The surface this binder covers is a patch of beta strand and the loops around it, where hydrophobic and aromatic side chains lie among a few charged ones. It belongs to a Knr4/Smi1-like domain-containing protein from Stenotrophomonas, and the sequence here may be just one domain of it.

Target sequence: MDNRDRPHTPNFIRSIQSPWLPETGAHTEGLRRLQAHWAEAAIPEDFIELLRWSNGGRCVFPHAYVDLWSIASIIELNDSYQVRRYLGDSLMGIGTDGGSTLIALDLSPSSRGQIVSFDLGDLDISQGKPIAESIAELFCKFDSGQLTSDDLYP

The starting design is a 94-residue minibinder built from helices and strands: MELVSLKEINEMSGILLFLSRPEGLSKEEAKKKAYATAKKVFEEIKKLDPNAKINIVKLGKGRYVVVLGVSEELEKKISQEELEKMGEKFYKEN

Here is the predicted structure of the unmutated complex.
Amino acid sequence: MDNRDRPHTPNFIRSIQSPWLPETGAHTEGLRRLQAHWAEAAIPEDFIELLRWSNGGRCVFPHAYVDLWSIASIIELNDSYQVRRYLGDSLMGIGTDGGSTLIALDLSPSSRGQIVSFDLGDLDISQGKPIAESIAELFCKFDSGQLTSDDLYP
Amino acid sequence: MELVSLKEINEMSGILLFLSRPEGLSKEEAKKKAYATAKKVFEEIKKLDPNAKINIVKLGKGRYVVVLGVSEELEKKISQEELEKMGEKFYKEN
């Protein structure tokens, strides 16, 4: 009985007015698998808290949509899309806008936690668009309407 | 059709239907087609849940998502595949 203690809803999620379609939260073993796949990176704690609460999920904001991947999908789709090949080891894809836009989490020490968007059809590190400084800020900006789907396009 | 706020739908069980821009249509044509499709889907959903609510969100590039607030019972019964087939049918008809 390894993980009976699910985290409470993160504060930045509790304040969201937009509809969230959550999944069952990630167990400790799933989080260990994710960290092992990015063994030399420190994954931001607010993203870990989100995964503990909901292992992936979908949210519709006033002018945007986000489909966040489960841990299993993060591992599979970063490999399938060859994100490390095109964007390097410091950018981890974490979801999409429901279309062809990749939402990625920066794991580099200098920009750790920053959210960057890319075109899935043409992954190019020079075309990345910083859109938020953390997953928490991303959600707040989408929920307030400050950030829209058009803002994600490179 | 009468749209409600995303906050109101957030207090219900949500189901989503994505409507991609058909090739060859302008953004205005895609919008009209998306709204007409959403209206027909909503009419079918209301037959199953008369208290259903709807919003439609613009996602850019002629893409839209239809957000339906339904009962927990209907959300569990309706498959995403069935919803998408219904949407595709009406999208082609409009």

All structures and effects on binding described here come from computed predictions, and none has been measured in a laboratory. Each round makes one or two swaps in the incumbent, the best design up to that point.

## Round 1: positions 14 and 43

Q: What happens with G to A at position 14 and E to D at position 43?

A: The pair is predicted to boost binding greatly, and both swaps enter the incumbent. Position 14, in the binder's first strand, only grazes target L21 before and after. Position 43, in the second helix, has no lasting contact with the target. Elsewhere, binder N10 gains packing against target Q17, while binder L6 loses target V60.

Alanine restricts the backbone more than glycine and might steady the strand. Still, these small contact changes hardly explain so large a gain, and neither swap can take the credit alone.

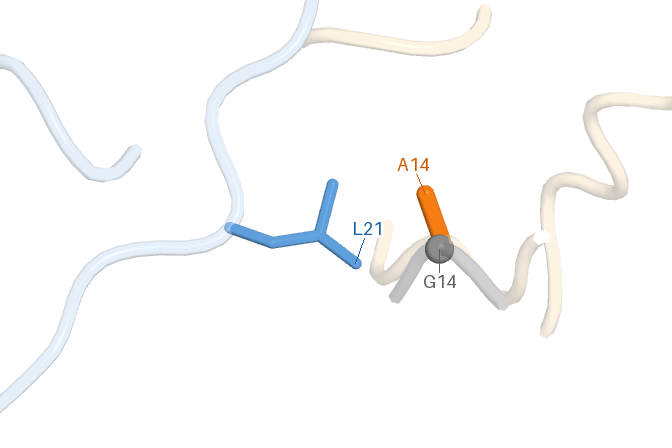
G to A at position 14 beside target L21, with the old side chain in gray, the new one in orange and the target residue in blue. These views use one predicted model apiece and draw its polar contacts as dashes; the text goes by what most predictions agree on, which may be fewer bonds.

## Round 2: position 94

Q: Does N to Q at position 94 make a difference?

A: Predicted binding is essentially unchanged, and the incumbent stays. This is the binder's terminal residue, and neither amide side chain settles against the target. Binder L16 loses its contact with target Y65, at no evident cost.

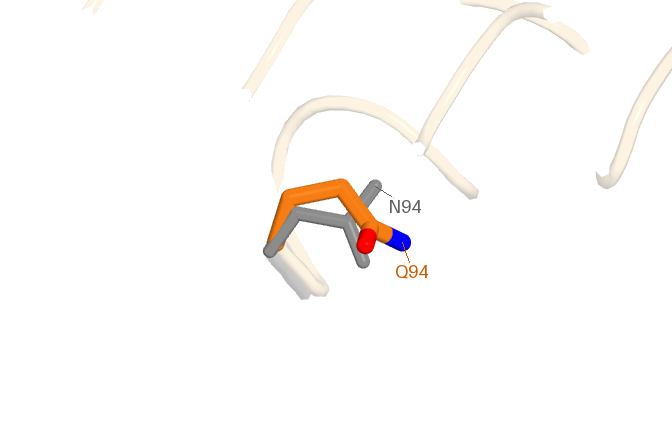
N to Q at position 94, with no target residue near enough to draw.

## Round 3: positions 12 and 14

Q: How does the design respond to M to F at position 12 with A to G at position 14?

A: The modelled interaction gets weaker, so neither swap is kept. Loop position 12 forms no stable contact as either residue, and position 14 still just brushes target L21. Binder N10, however, stops packing against target Q17 and S18. A bulky ring and a more flexible backbone may unsettle the neighbouring helix, though this round cannot separate their effects.

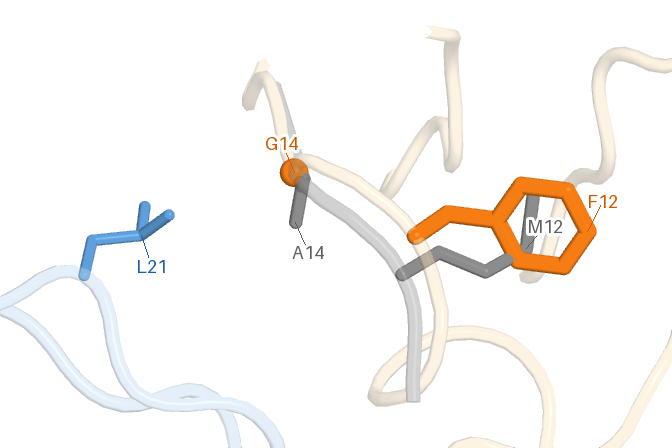
M to F at position 12 and A to G at position 14, shown with target L21.

## Round 4: position 20

Q: What would you expect from S to V at position 20?

A: It is predicted to boost binding, and V20 joins the incumbent. Neither serine nor valine holds a target contact from this loop, but binder R63 gains a hydrogen bond to the backbone of target D97. The benefit is presumably indirect, perhaps because the branched valine limits the shapes the loop can take.

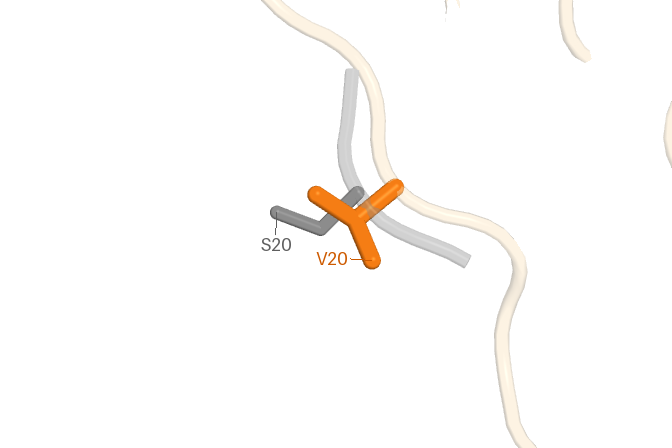
S to V at position 20, with no target residue within drawing range.

## Round 5: position 16

Q: What does L to A at position 16 do?

A: The modelled interaction gets stronger, and A16 is carried forward. Leucine, in the first strand, lies against target L21 and V60. Alanine keeps L21, gives up V60 and forms a hydrogen bond from its backbone to target R58.

The change spreads. Binder V65 now rests against target Y65, and binder Q80 and R63 gain hydrogen bonds to target R58 and S149, respectively. In exchange, binder V57 leaves target H63, binder L59 loses its backbone bond to target Y153, and the bond gained in round 4 disappears. A plausible reading is that the smaller side chain lets the strand settle close enough for its backbone to take part.

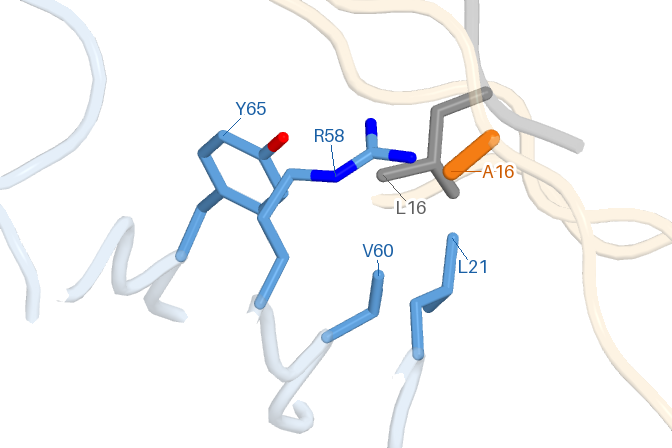
L to A at position 16 among target L21, R58, V60 and Y65.

## Round 6: positions 57 and 65

Q: What follows from V to K at position 57 and V to R at position 65?

A: Together they are predicted to diminish binding severely, and the incumbent stands. Both valines press on target V60, and binder V65 also meets target Y65. The variant cannot be placed reliably on the target, so there are no new contacts to read. Long, charged side chains probably suit this hydrophobic patch poorly, since burying a charge without a partner is costly, but either swap or both could be responsible.

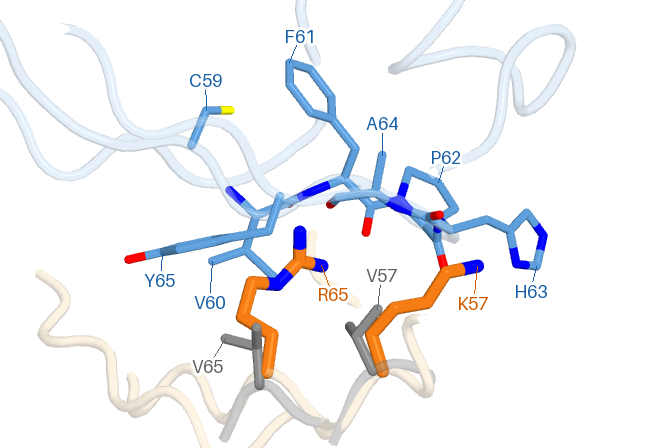
V to K at position 57 and V to R at position 65, laid onto the earlier design's pose near target V60, H63, Y65 and their neighbours.

## Round 7: position 83

Q: How much does L to I at position 83 matter?

A: The modelled interaction holds about level, and the swap is not adopted. Neither isomer engages the target from this site in the fourth helix, and the binder appears to tolerate moving the side chain's branch point.

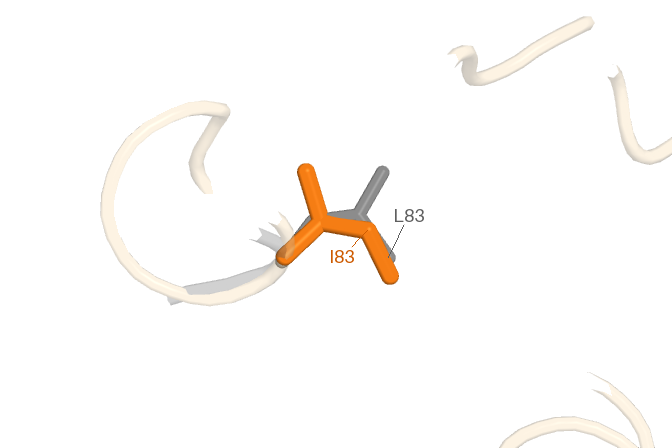
L to I at position 83, with no target residue close enough to show.

## Round 8: position 14

Q: What is the effect of A to L at position 14?

A: The modelled interaction gets much weaker, so alanine stays. In the incumbent, A14 now packs against target L21, and leucine reaches both L21 and target P19. Meanwhile the first helix loses ground: binder L6 leaves target F61, binder I9 leaves target P19, and binder N10 loses its hydrogen bond to the backbone of target I16. Leucine seems to act as a wedge, gaining a contact of its own while displacing its neighbours.

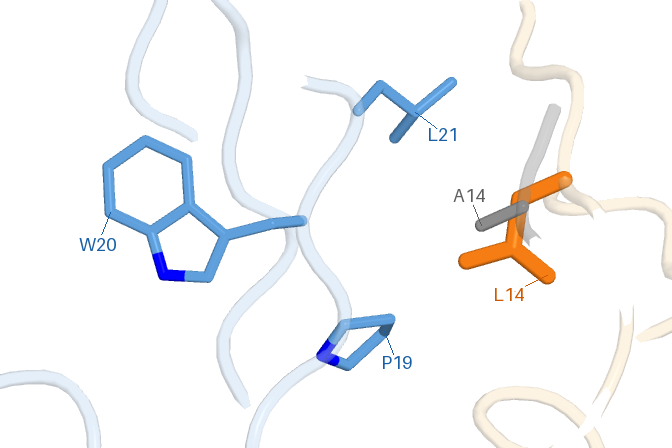
A to L at position 14 next to target P19, W20 and L21.

## Round 9: positions 82 and 83

Q: What if E to D at position 82 accompanies L to I at position 83?

A: Predicted binding stays much the same, and the incumbent is retained. Neither position has a persistent target contact before or after. The swaps also preserve the negative charge of one site and the hydrophobic character of the other, which may be why they matter little.

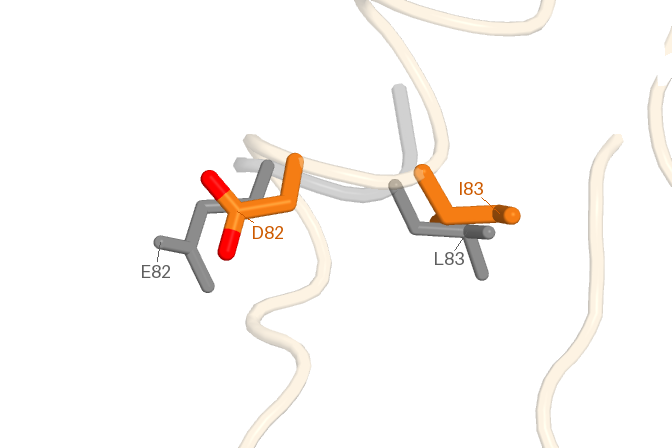
E to D at position 82 and L to I at position 83, with no target residue near enough to appear.

## Round 10: positions 59 and 63

Q: Where do L to Y at position 59 and R to K at position 63 take the design?

A: They are predicted to diminish binding, and both are dropped. Tyrosine keeps leucine's contacts with target A64 and Y65, adding target G98 and a backbone hydrogen bond to target S149. Arginine makes a salt bridge with target D97 and hydrogen bonds to target S149 and Y153, whereas lysine merely skims target G98 and G99.

Binder A16 also loses its bond to target R58, binder K61 leaves target Y153, and binder F18 trades target G98 for R58. Lysine keeps the charge but lacks the broad guanidinium group that lets arginine hold several partners. That is a likely cause, although the tyrosine may contribute.

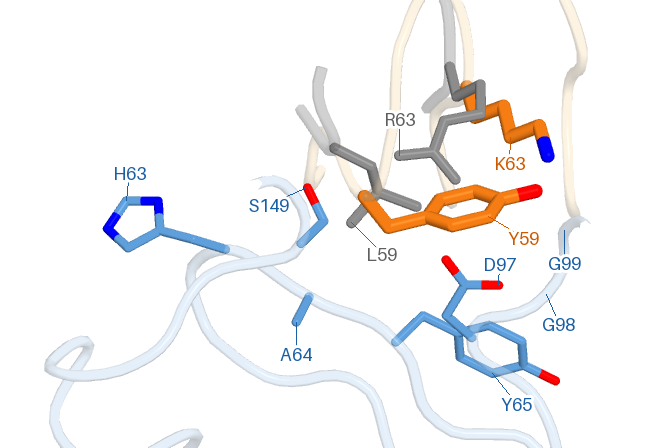
L to Y at position 59 and R to K at position 63, with target residues including A64, Y65, D97, G98 and S149.

## Round 11: positions 7 and 18

Q: How do K to H at position 7 and F to L at position 18 fare?

A: They leave predicted binding about where it is, and the incumbent remains. Histidine packs against target Q17, which lysine only grazes. Leucine keeps phenylalanine's contact with target G98 but loses target Y65. Binder R63 exchanges its hydrogen bond to target S149 for one to the backbone of target D97. These gains and losses may cancel, or each may simply be small.

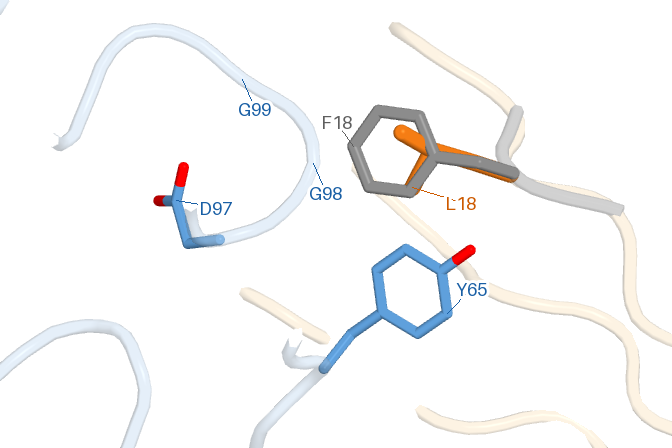
F to L at position 18 alongside target Y65, D97, G98 and G99.

## Round 12: positions 6 and 16

Q: What comes of L to W at position 6 with A to Y at position 16?

A: The modelled interaction gets far weaker, and the pair is discarded. In the incumbent, L6 nestles against target P19, F61 and P62, while A16 touches target L21 and bonds to target R58. The variant has no trustworthy bound arrangement. Large aromatic rings probably overfill one or both sites, but their separate effects are unknown.

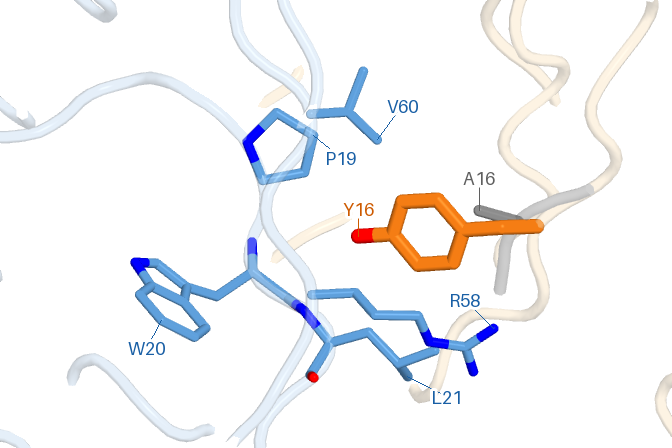
A to Y at position 16, with target P19, W20, L21, R58 and V60.

## Round 13: position 14

Q: What does A to G at position 14 do on its own?

A: The modelled interaction is about as strong as before, and the incumbent keeps alanine. Glycine loses the contact with target L21. Binder A16 also lets go of target L21 and R58, and binder F18 of target Y65. New packing may compensate: binder L6, I15 and L17 meet target V60, P19 and R58, respectively.

The methyl group thus looks dispensable in this design, which cautions against attributing rounds 1 and 3 to position 14 alone.

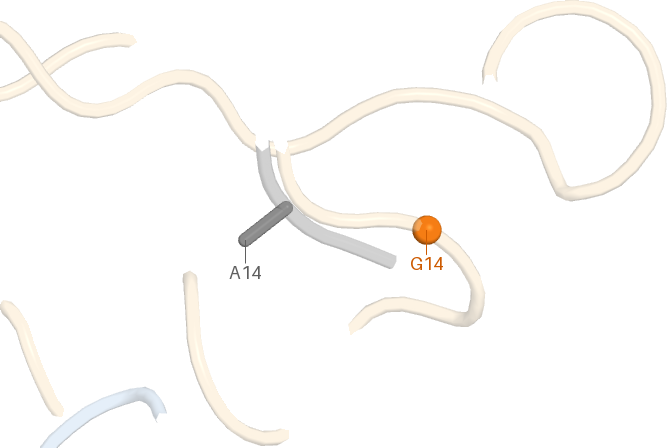
A to G at position 14, with the old binder laid onto the new pose and no target residue close enough to draw.

## Round 14: positions 67 and 72

Q: What about V to N at position 67 with E to D at position 72?

A: This pair is predicted to diminish binding sharply and is not kept. Binder V67, in the third strand, sits against target V60, and binder E72, in the third helix, against target M1. The variant's placement is too uncertain to assign contacts. Asparagine is the likelier culprit, since it brings a polar amide to a hydrophobic contact and favors strands less than valine, but it is never tested alone.

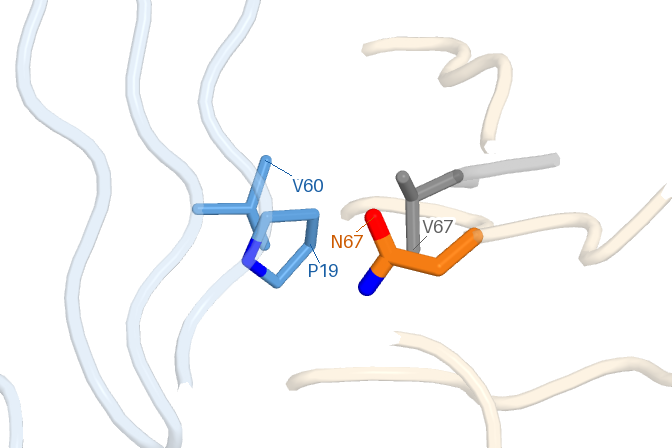
V to N at position 67 near target P19 and V60.

## Round 15: position 16

Q: How does A to M at position 16 turn out?

A: The modelled interaction gets much weaker, and alanine is retained. Methionine keeps target L21 and adds target V60, but the backbone hydrogen bond to target R58 is gone. Binder A14 loses target L21, and binder R63 shifts a hydrogen bond from target S149 to the backbone of target D97. Methionine's contacts resemble those of leucine before round 5, supporting the inference that a long side chain here props the strand away from the target.

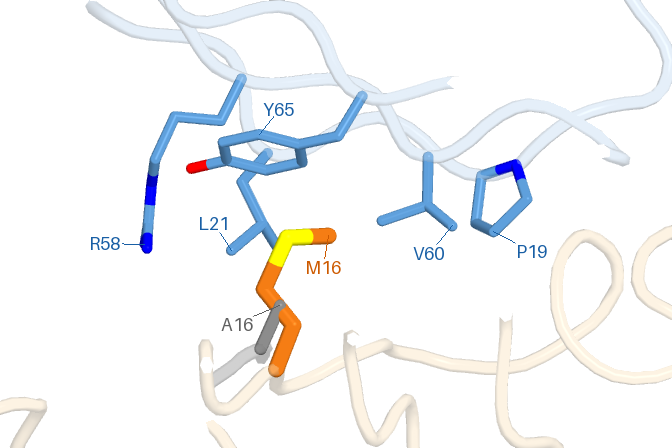
A to M at position 16 amid target P19, L21, R58, V60 and Y65.

## What this target wants

The best design overall is the incumbent from round 5: MELVSLKEINEMSAIALFLVRPEGLSKEEAKKKAYATAKKVFDEIKKLDPNAKINIVKLGKGRYVVVLGVSEELEKKISQEELEKMGEKFYKEN

It carries G to A at position 14, L to A at position 16, S to V at position 20 and E to D at position 43. Its modelled interaction is far stronger than the starting design's, and its interface is predicted with confidence.

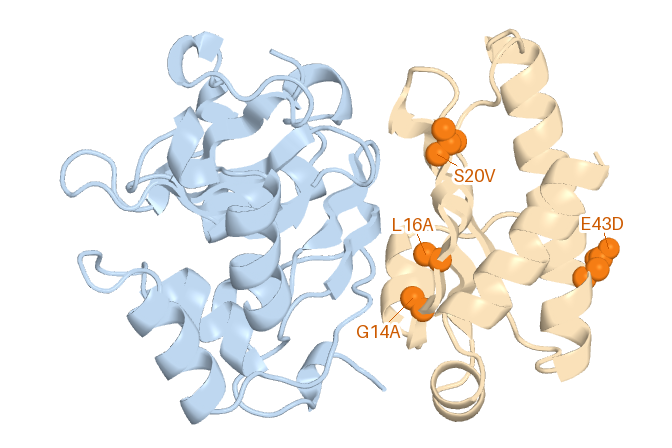
The whole final complex, with the target in pale blue, the binder in pale orange and the side chains that differ from the start as orange spheres.

The predictions favor a hydrophobic strand face, with binder V57, L59, V65 and V67 covering target V60, A64 and Y65. Beside it, binder L6 and I9 supply aliphatic packing on target P19, with L6 also reaching target F61 and P62. Binder F18 lies against target Y65 and G98, though leucine is tolerated there when paired with histidine at position 7.

Polar contacts complete the modelled interface. Binder N10 bonds to the backbone of target I16, binder Q80 to target R58, and binder R63 to target D97, S149 and Y153. Arginine looks preferable to lysine at position 63, on the evidence of one paired swap.

The clearest predicted preference is for small residues in the first strand: alanine or glycine at position 14, and alanine at position 16, where the backbone can then reach target R58. Valine at position 20 helps without a direct contact, while conservative swaps at positions 82, 83 and 94 change little.

Single swaps argue against leucine at position 14 and leucine or methionine at position 16. Paired swaps warn, with less certainty about each site, against charges at positions 57 and 65, a polar residue at position 67, and large aromatics at positions 6 and 16. On this surface, the predictions favor side chains that leave room for the rest of the binder to sit closely against the target.